# Antibody Fv design against a CopG-like ribbon-helix-helix protein

Target, a CopG-like ribbon-helix-helix domain-containing protein: MAAAKTTTLTFRIEPNIKEALCTAADRDHRSIANMVAVMIREHCARGGIPIQDKQAAKEPEAVKPKPRKR

Starting Fv: VH: EVKLLESGPGLVAPSESLSITCTISGFSITKSIVSWIRQPPGKGLEWLGVISASGYKTFNSLFKSRLSITRDNSKSQVFLEMDSLQTDDTAMYYCAKQGQDDEMDYWGQGTSVTVSS VL: EIVMTQSPKFMSTSIGDRVNITCKATQNIYYFITWYQQKPGQSPQALIFLESIRFTGVPARFTGSGSGTDFTLTINNVKSEDLADYFCLQTYQSERTFGSGTKLEIK

Computed backbone of the complex, before any changes:
């Protein structure tokens, strides 16, 4: 599944590591969440850990939207 | 309301330089990622390059030696410059804003550039 | 650099049909693909991002599928307003690349 982003992960990390993550995401022109997703997928690929990529289609709310997900 | 508007010279002679301005409103240029895309007449989209919130840039490797992307944060403007234009650089040029899911969610209307003597 | 090979280049179809447009990447891009629709005389608009998630306001008859290197945009029950060019874009690498495009015409 392409991840519809339906879950959250919250953790505390050292300020300098967070800054490095923000810089890496910025240089790859992506959101923090997507940067983490890429890093995890690449790490799992190197380690032979399969990730299921089944899609879940989801309908947006019928009320006037804002850009988001939704 | 998010808007992007391209402004360019229209007509450019071969071997000259192109400068296009993308004027932005409704979002913060220093918190946004802005891309440049072009479309030759009757053809597909070509991604040219991007400037991130920090000012970091990536360019299409085919055009890298001739492209420059800069910005003026106080005027909310992003600039595309391209050197050594040839007739096959004739295209509609767009700027676009990247959204939270890395999609280009807002596009300008485009500005037409014709390279002709 | 990741090359996105899009097919078909041109498709003529009838209202009510199902249409499949494919993109193949030269390397694994996981789910980092976006599909765009460009109606005549307009700027492109995002349809589907992260492989299968519809952008707000996009009808349910548009669906995305695939993974890794092979991706498909499906238009079910084609309508006259679907006359457009369609493009995929990979966003896995910092250097983004579009597919070559598909022109969809309605008979």
């Amino acid at each position: 599944m392409a991840a519809a982003k339906t879950t959250t992960l919250t953790f505390r990390i050292e300020p300098n590591i967070k800054e490095a993550l923000c810089t890496a995401a910025d240089r790859d022109h992506r959101s923090i969440a997507n940067m983490v997703a890429v890093m995890i997928r690449e790490h799992c690929a190197r380690g032979g850990i399969p990730i299921q990529d089944k899609q879940a289609a989801k309908e947006p709310e019928a009320v006037k939207p804002k850009p988001r997900k939704r | 309301e998010v808007k992007l508007l391209e402004s360019g010279p229209g007509l450019v002679a071969p071997s000259e330089s192109l400068s296009i301005t993308c004027t932005i409103s409704g979002f913060s240029i220093t918190k946004s990622i802005v891309s440049w895309i072009r479309q030759p007449p009757g053809k597909g989209l070509e991604w040219l390059g991007v400037i991130s919130a920090s000012g970091y840039k990536t360019f299409n490797s085919l055009f890298k030696s001739r492209l420059s992307i800069t910005r003026d944060n106080s005027k909310s403007q992003v600039f595309l410059e391209m050197d050594s234009l040839q007739t096959d650089d004739t295209a509609m040029y767009y700027c676009a804003k990247q959204g939270q899911d890395d999609e280009m969610d807002y596009w300008g209307q485009g500005t037409s550039v014709t390279v002709s003597s | 650099e990741i090359v996105m090979t899009q097919s078909p280049k041109f498709m003529s179809t009838s209202i009510g049909d199902r249409v499949n447009i494919t993109c193949k990447a030269t390397q694994n891009i996981y789910y980092f693909i976006t599909w765009y629709q460009q109606k005549p005389g307009q700027s492109p608009q995002a349809l589907i991002f992260l492989e299968s998630i519809r952008f707000t306001g996009v009808p349910a008859r548009f669906t995305g599928s695939g993974s890794g290197t092979d991706f498909t945009l499906t238009i079910n029950n084609v309508k006259s307003e679907d006359l457009a060019d369609y493009f995929c874009l990979q966003t896995y690498q910092s250097e983004r690349t579009f597919g070559s495009g598909t022109k969809l015409e309605i008979k």

The site centers on the target's H29–S31 loop and its flanking helices, which carry D26 and R27 on one side and N34, V38, R41 and E42 on the other. K5, near the N terminus, also contributes. Binder residues are marked HC (heavy chain) or LC (light chain), and unmarked residues are the target's. Numbering is sequential along each chain.

At the start, CDR-H2 meets D26, R27 and H29, while CDR-H3 reaches the loop, N34 and K5. CDR-L1 rests on the second helix, and CDR-L3 spans that helix and the loop.

All structures, and every gain, loss or neutral result described here, are computational estimates rather than measurements. Each design is made from and compared with the best design so far.

## Designs

1. HC D101L + HC D102N + LC Y31W is far inferior by the score. In the starting design, HC D101 forms a salt bridge with K5, HC D102 hydrogen-bonds to S31 and N34, and LC Y31 lies against R41. The variant cannot be placed reliably. Removing two negative charges near K5 and R30 may be responsible, but no edit is isolated.

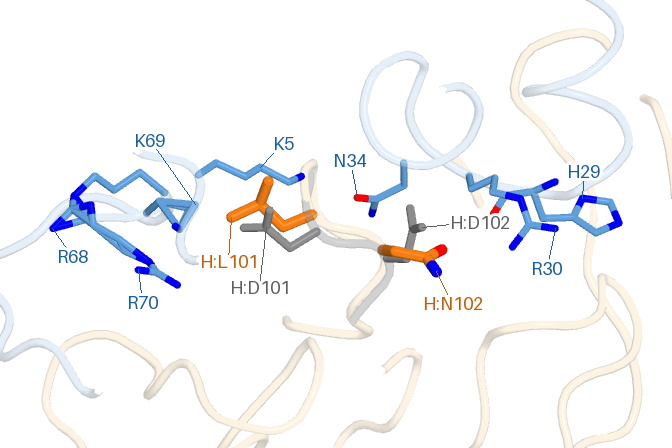
HC D102N + HC D101L, laid onto the earlier pose near K5, R30 and N34, with old side chains gray, new ones orange and target residues blue. Throughout, dashed lines are the polar contacts of just the one model drawn; the text counts only contacts that most of the models share.

2. LC R54Q is computed to be neutral and is not kept. The arginine only grazes E59, and the glutamine finds no lasting partner, suggesting a peripheral position.

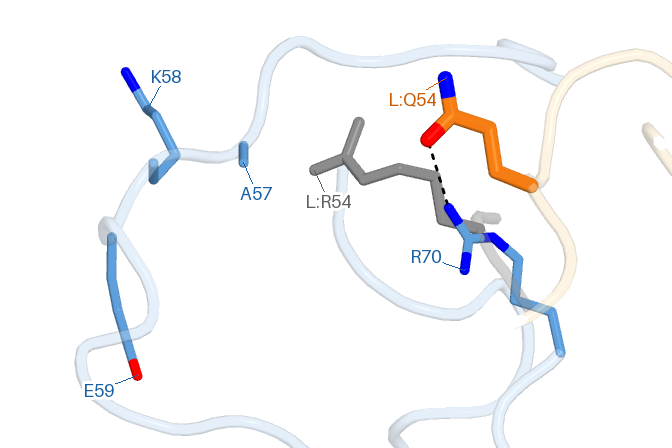
LC R54Q with target A57, K58 and E59.

3. HC Y56H leaves the score about level and is dropped. The tyrosine in CDR-H2 rests on R27, whereas the histidine merely brushes D26. That packing seems dispensable, or is offset by small rearrangements elsewhere.

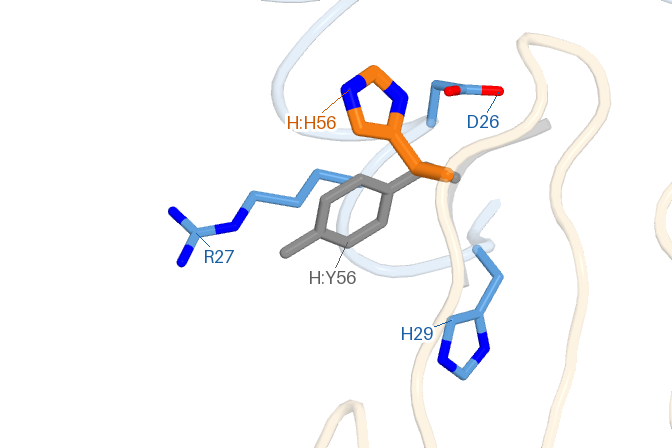
HC Y56H with target D26, R27 and H29.

4. LC F49W + LC L50E + LC S52A is also neutral and is not kept. In CDR-L2, LC E50 turns faint contacts into a salt bridge with K5 and a hydrogen bond to N34, while the other two new residues stay unengaged. HC S52 loses some contact with D26 and H29, which may cancel the benefit.

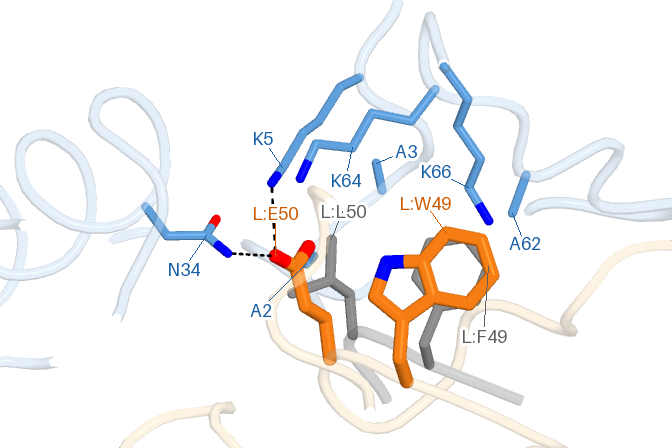
LC L50E + LC F49W with target A3, K5 and N34.

5. HC S52T + HC K57N + LC F32I makes little computed difference and is set aside. HC T52 still bonds to D26, HC N57 is unengaged, and LC I32 retains V38 but loses N34. In the shifted pose, HC D102 gains a salt bridge with R30 while HC T58 leaves H29, possibly an even trade.

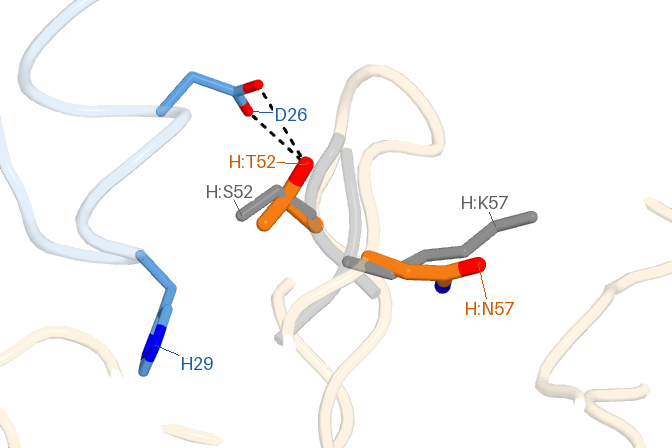
HC S52T + HC K57N with target D26 and H29.

6. HC D101E + LC F32R + LC Y92F scores about the same and is not kept. HC E101 preserves the K5 salt bridge. LC F92 keeps its backbone bond to R30 and, lacking a hydroxyl, packs against E42 instead of bonding to it. LC R32 still touches V38 but brings positive charge near R41, with no evident net penalty.

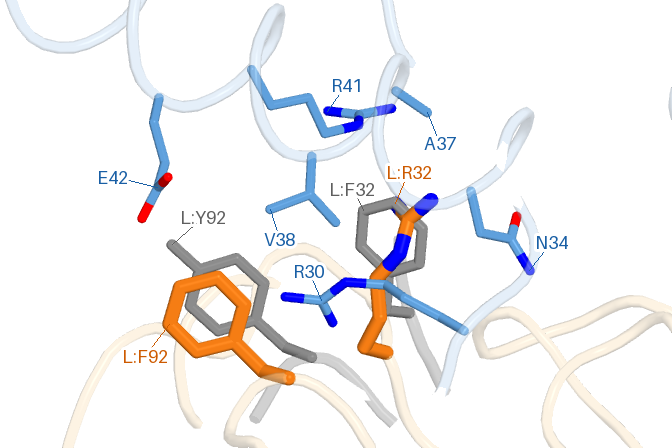
LC F32R + LC Y92F with target R30, V38, R41 and E42.

7. HC Q100Y is computed to be neutral, so the starting design stands. The pose moves, and this CDR-H3 position exchanges a backbone hydrogen bond to S31 for packing against K66 in the target's tail.

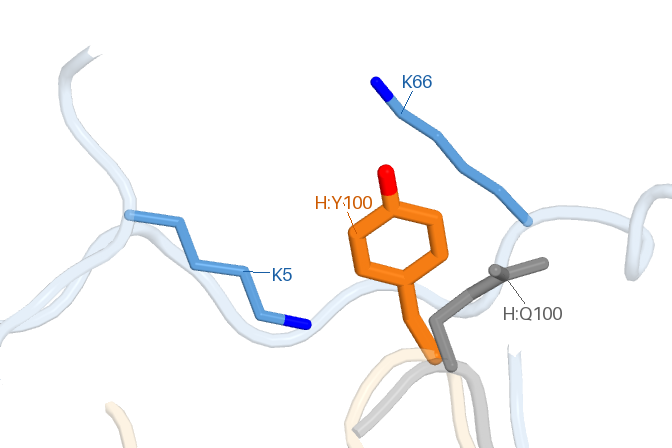
HC Q100Y with target K5 and K66.

8. LC Y30F is superior by the score and is carried forward. The tyrosine in CDR-L1 lies against R41, while the phenylalanine also reaches E42 and A45. Losing the hydroxyl probably lets the ring settle onto the nonpolar parts of this helix face.

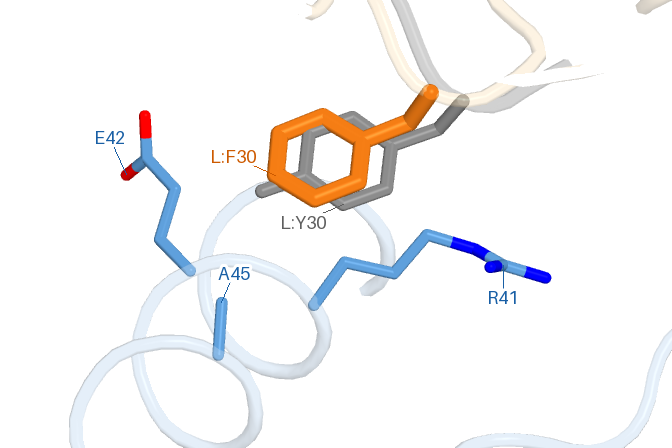
LC Y30F with target R41, E42 and A45.

9. With HC Y56W the score is essentially unchanged, and the edit is dropped. Tryptophan rests on R27 just as tyrosine does, so the larger ring finds no new partner.

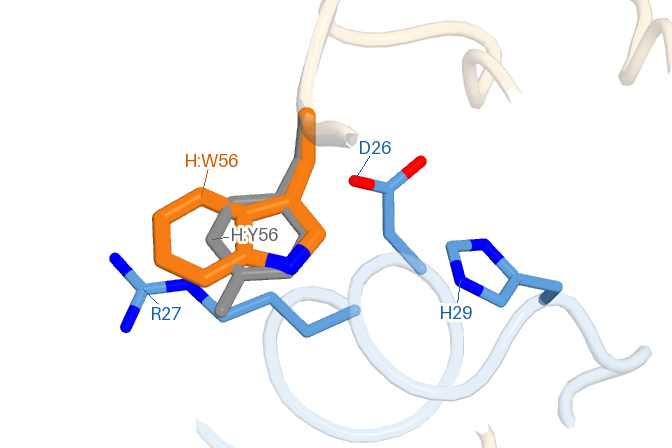
HC Y56W with target D26, R27 and H29, the old binder laid onto the new pose.

10. HC Y56N + HC T58K + HC Q100E is computed to be favorable, and all three edits are kept. HC N56 trades packing on R27 for a hydrogen bond to D26 and a backbone bond to H29. HC K58 largely gives up the threonine's hold on H29, and HC E100 restores a backbone bond to S31 lost in design 8. New backbone bonds also join HC A53 to D26 and HC D101 to N34. This polar network may explain the gain, though no single edit can be credited.

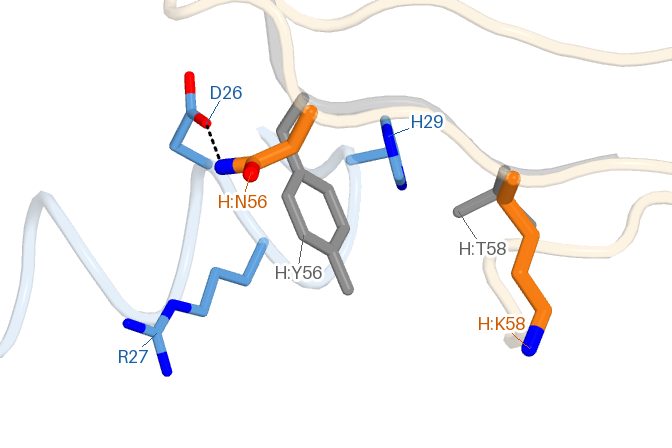
HC Y56N + HC T58K with target D26, R27 and H29, the old binder laid onto the new pose.

11. HC D102L is computed to be strongly unfavorable and is discarded. Leucine still packs against R30 and N34 but cannot make the aspartate's hydrogen bonds to N34 and the S31 backbone, and the pose shifts. Filling this CDR-H3 position is apparently not enough without polar atoms.

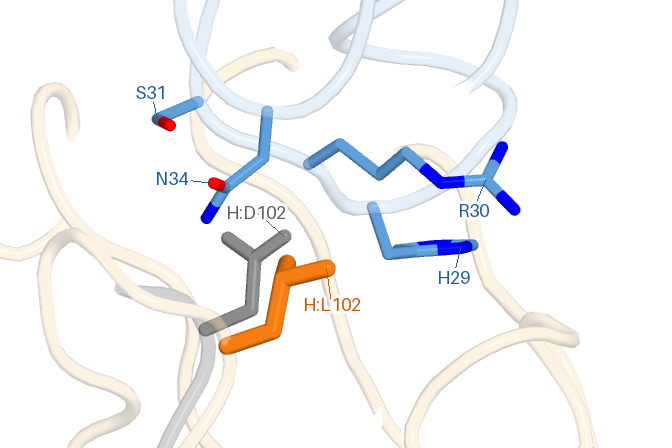
HC D102L with target R30, S31 and N34.

12. LC F32I alone is inferior by the score and is not kept. Phenylalanine covers N34 and V38, whereas isoleucine scarcely reaches V38 in an altered pose. Lost packing is the likely cost. The same edit is part of neutral design 5, where the accompanying edits or the different background may mask it.

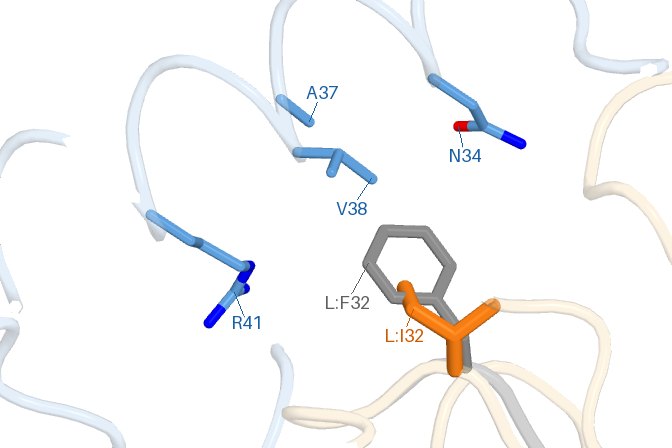
LC F32I with target N34, A37, V38 and R41.

13. HC S54R is superior by the score and joins the best design so far. The serine bonds only to D26. Arginine keeps the backbone bond there, lies along C22 and D26, hydrogen-bonds to T23 and forms a salt bridge with E19. Its length and charge appear to extend CDR-H2 along this acidic helix face.

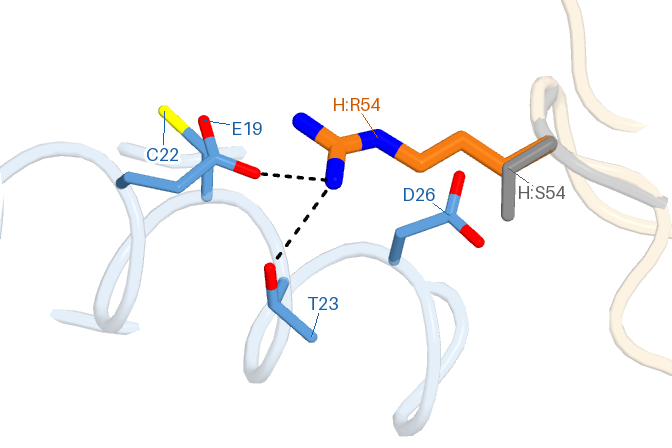
HC S54R with target E19, C22, T23 and D26.

14. HC V50L + HC N56D + LC F32Y is far inferior by the score and is dropped. HC L50 still touches H29 and LC Y32 adds contact with R41, but HC D56 loses D26 and R27. The pose shifts, and HC D102 stops packing against N34. Repulsion between HC D56 and D26 is plausible, though the edits are not separated.

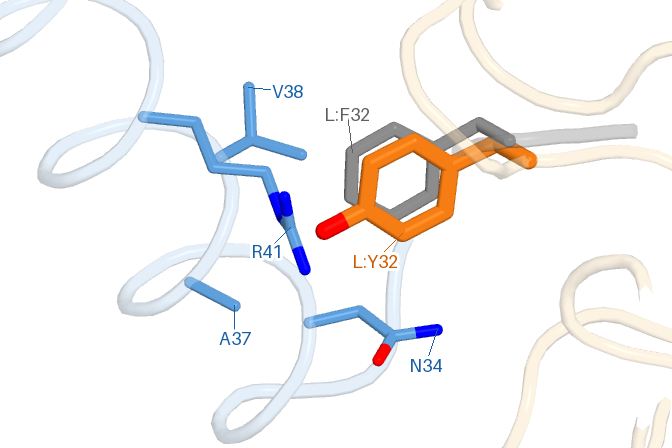
LC F32Y with target N34, A37, V38 and R41.

15. HC R54H + HC D102R + LC F30W is computed to be unfavorable and is not kept. HC H54 holds D26 but loses E19, C22 and T23. HC R102 bonds to the backbone of D28 and H29 in place of S31 and N34, and puts positive charge beside R30. LC W30 touches R41 and A45 but leaves E42 as the pose moves. Either HC edit could account for the decline.

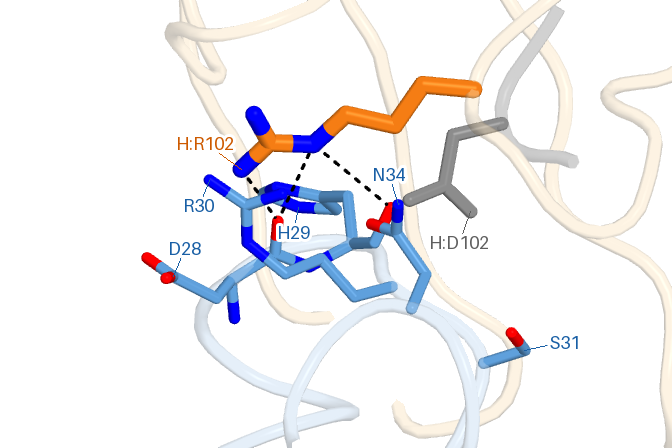
HC D102R with target D28, H29, R30, S31 and N34.

16. HC A53V + HC K58P + LC Y31N is computed to be favorable and is kept. HC V53 preserves the backbone bond to D26. HC P58 packs against H29, which the lysine only grazes, and framework HC W47 joins it in a shifted pose. LC N31 adds a hydrogen bond to R41, while LC F32 moves from N34 toward A37 and R41. A closer fit around H29 and R41 may underlie the joint gain.

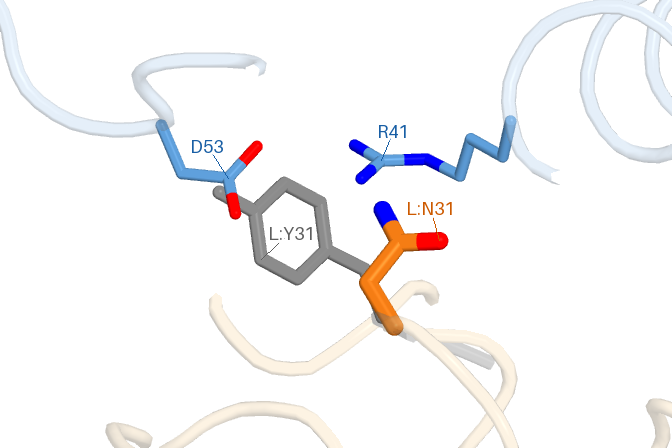
LC Y31N with target R41 and D53.

## Final design

Design 16 is the best overall and is far superior to the start by the score, with a moderately confident predicted interface. It carries HC A53V + HC S54R + HC Y56N + HC T58P + HC Q100E + LC Y30F + LC Y31N.

Final Fv: VH: EVKLLESGPGLVAPSESLSITCTISGFSITKSIVSWIRQPPGKGLEWLGVISVRGNKPFNSLFKSRLSITRDNSKSQVFLEMDSLQTDDTAMYYCAKQGEDDEMDYWGQGTSVTVSS VL: EIVMTQSPKFMSTSIGDRVNITCKATQNIFNFITWYQQKPGQSPQALIFLESIRFTGVPARFTGSGSGTDFTLTINNVKSEDLADYFCLQTYQSERTFGSGTKLEIK

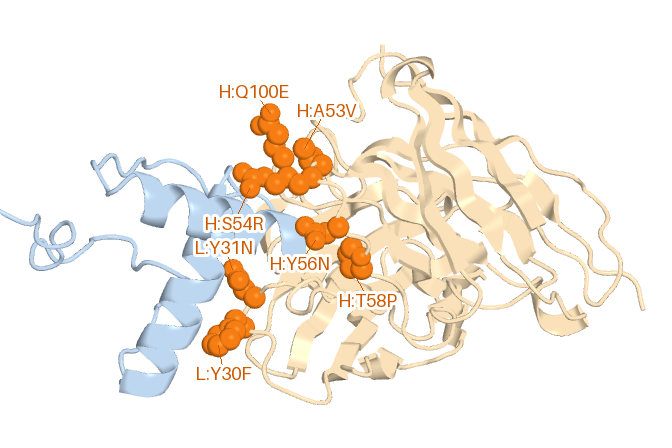
The whole final complex, with the target pale blue, the binder pale orange and side chains that differ from the start as orange spheres.

## What the target wants

At the central loop, the predictions favor surrounding H29 with nonpolar side chains (HC I33, HC W47, HC V50 and HC P58), while HC Q98 and LC R96 bond to its backbone. They favor aspartate at HC 102 for S31 and N34, and an acidic residue at HC 101 maintains the K5 salt bridge.

On the helices, single edits support a long, positive arginine at HC 54, reaching E19, and phenylalanines at LC 30 and LC 32, covering the stretch from V38 to A45. Neutral hydrogen-bonding asparagines at HC 56 and LC 31 appear to suit D26 and R41, though only combined edits support them.

The predictions argue against leucine at HC 102 and against isoleucine alone at LC 32. More tentatively, they disfavor negative charge at HC 56, beside D26, and positive charge at HC 102, beside R30.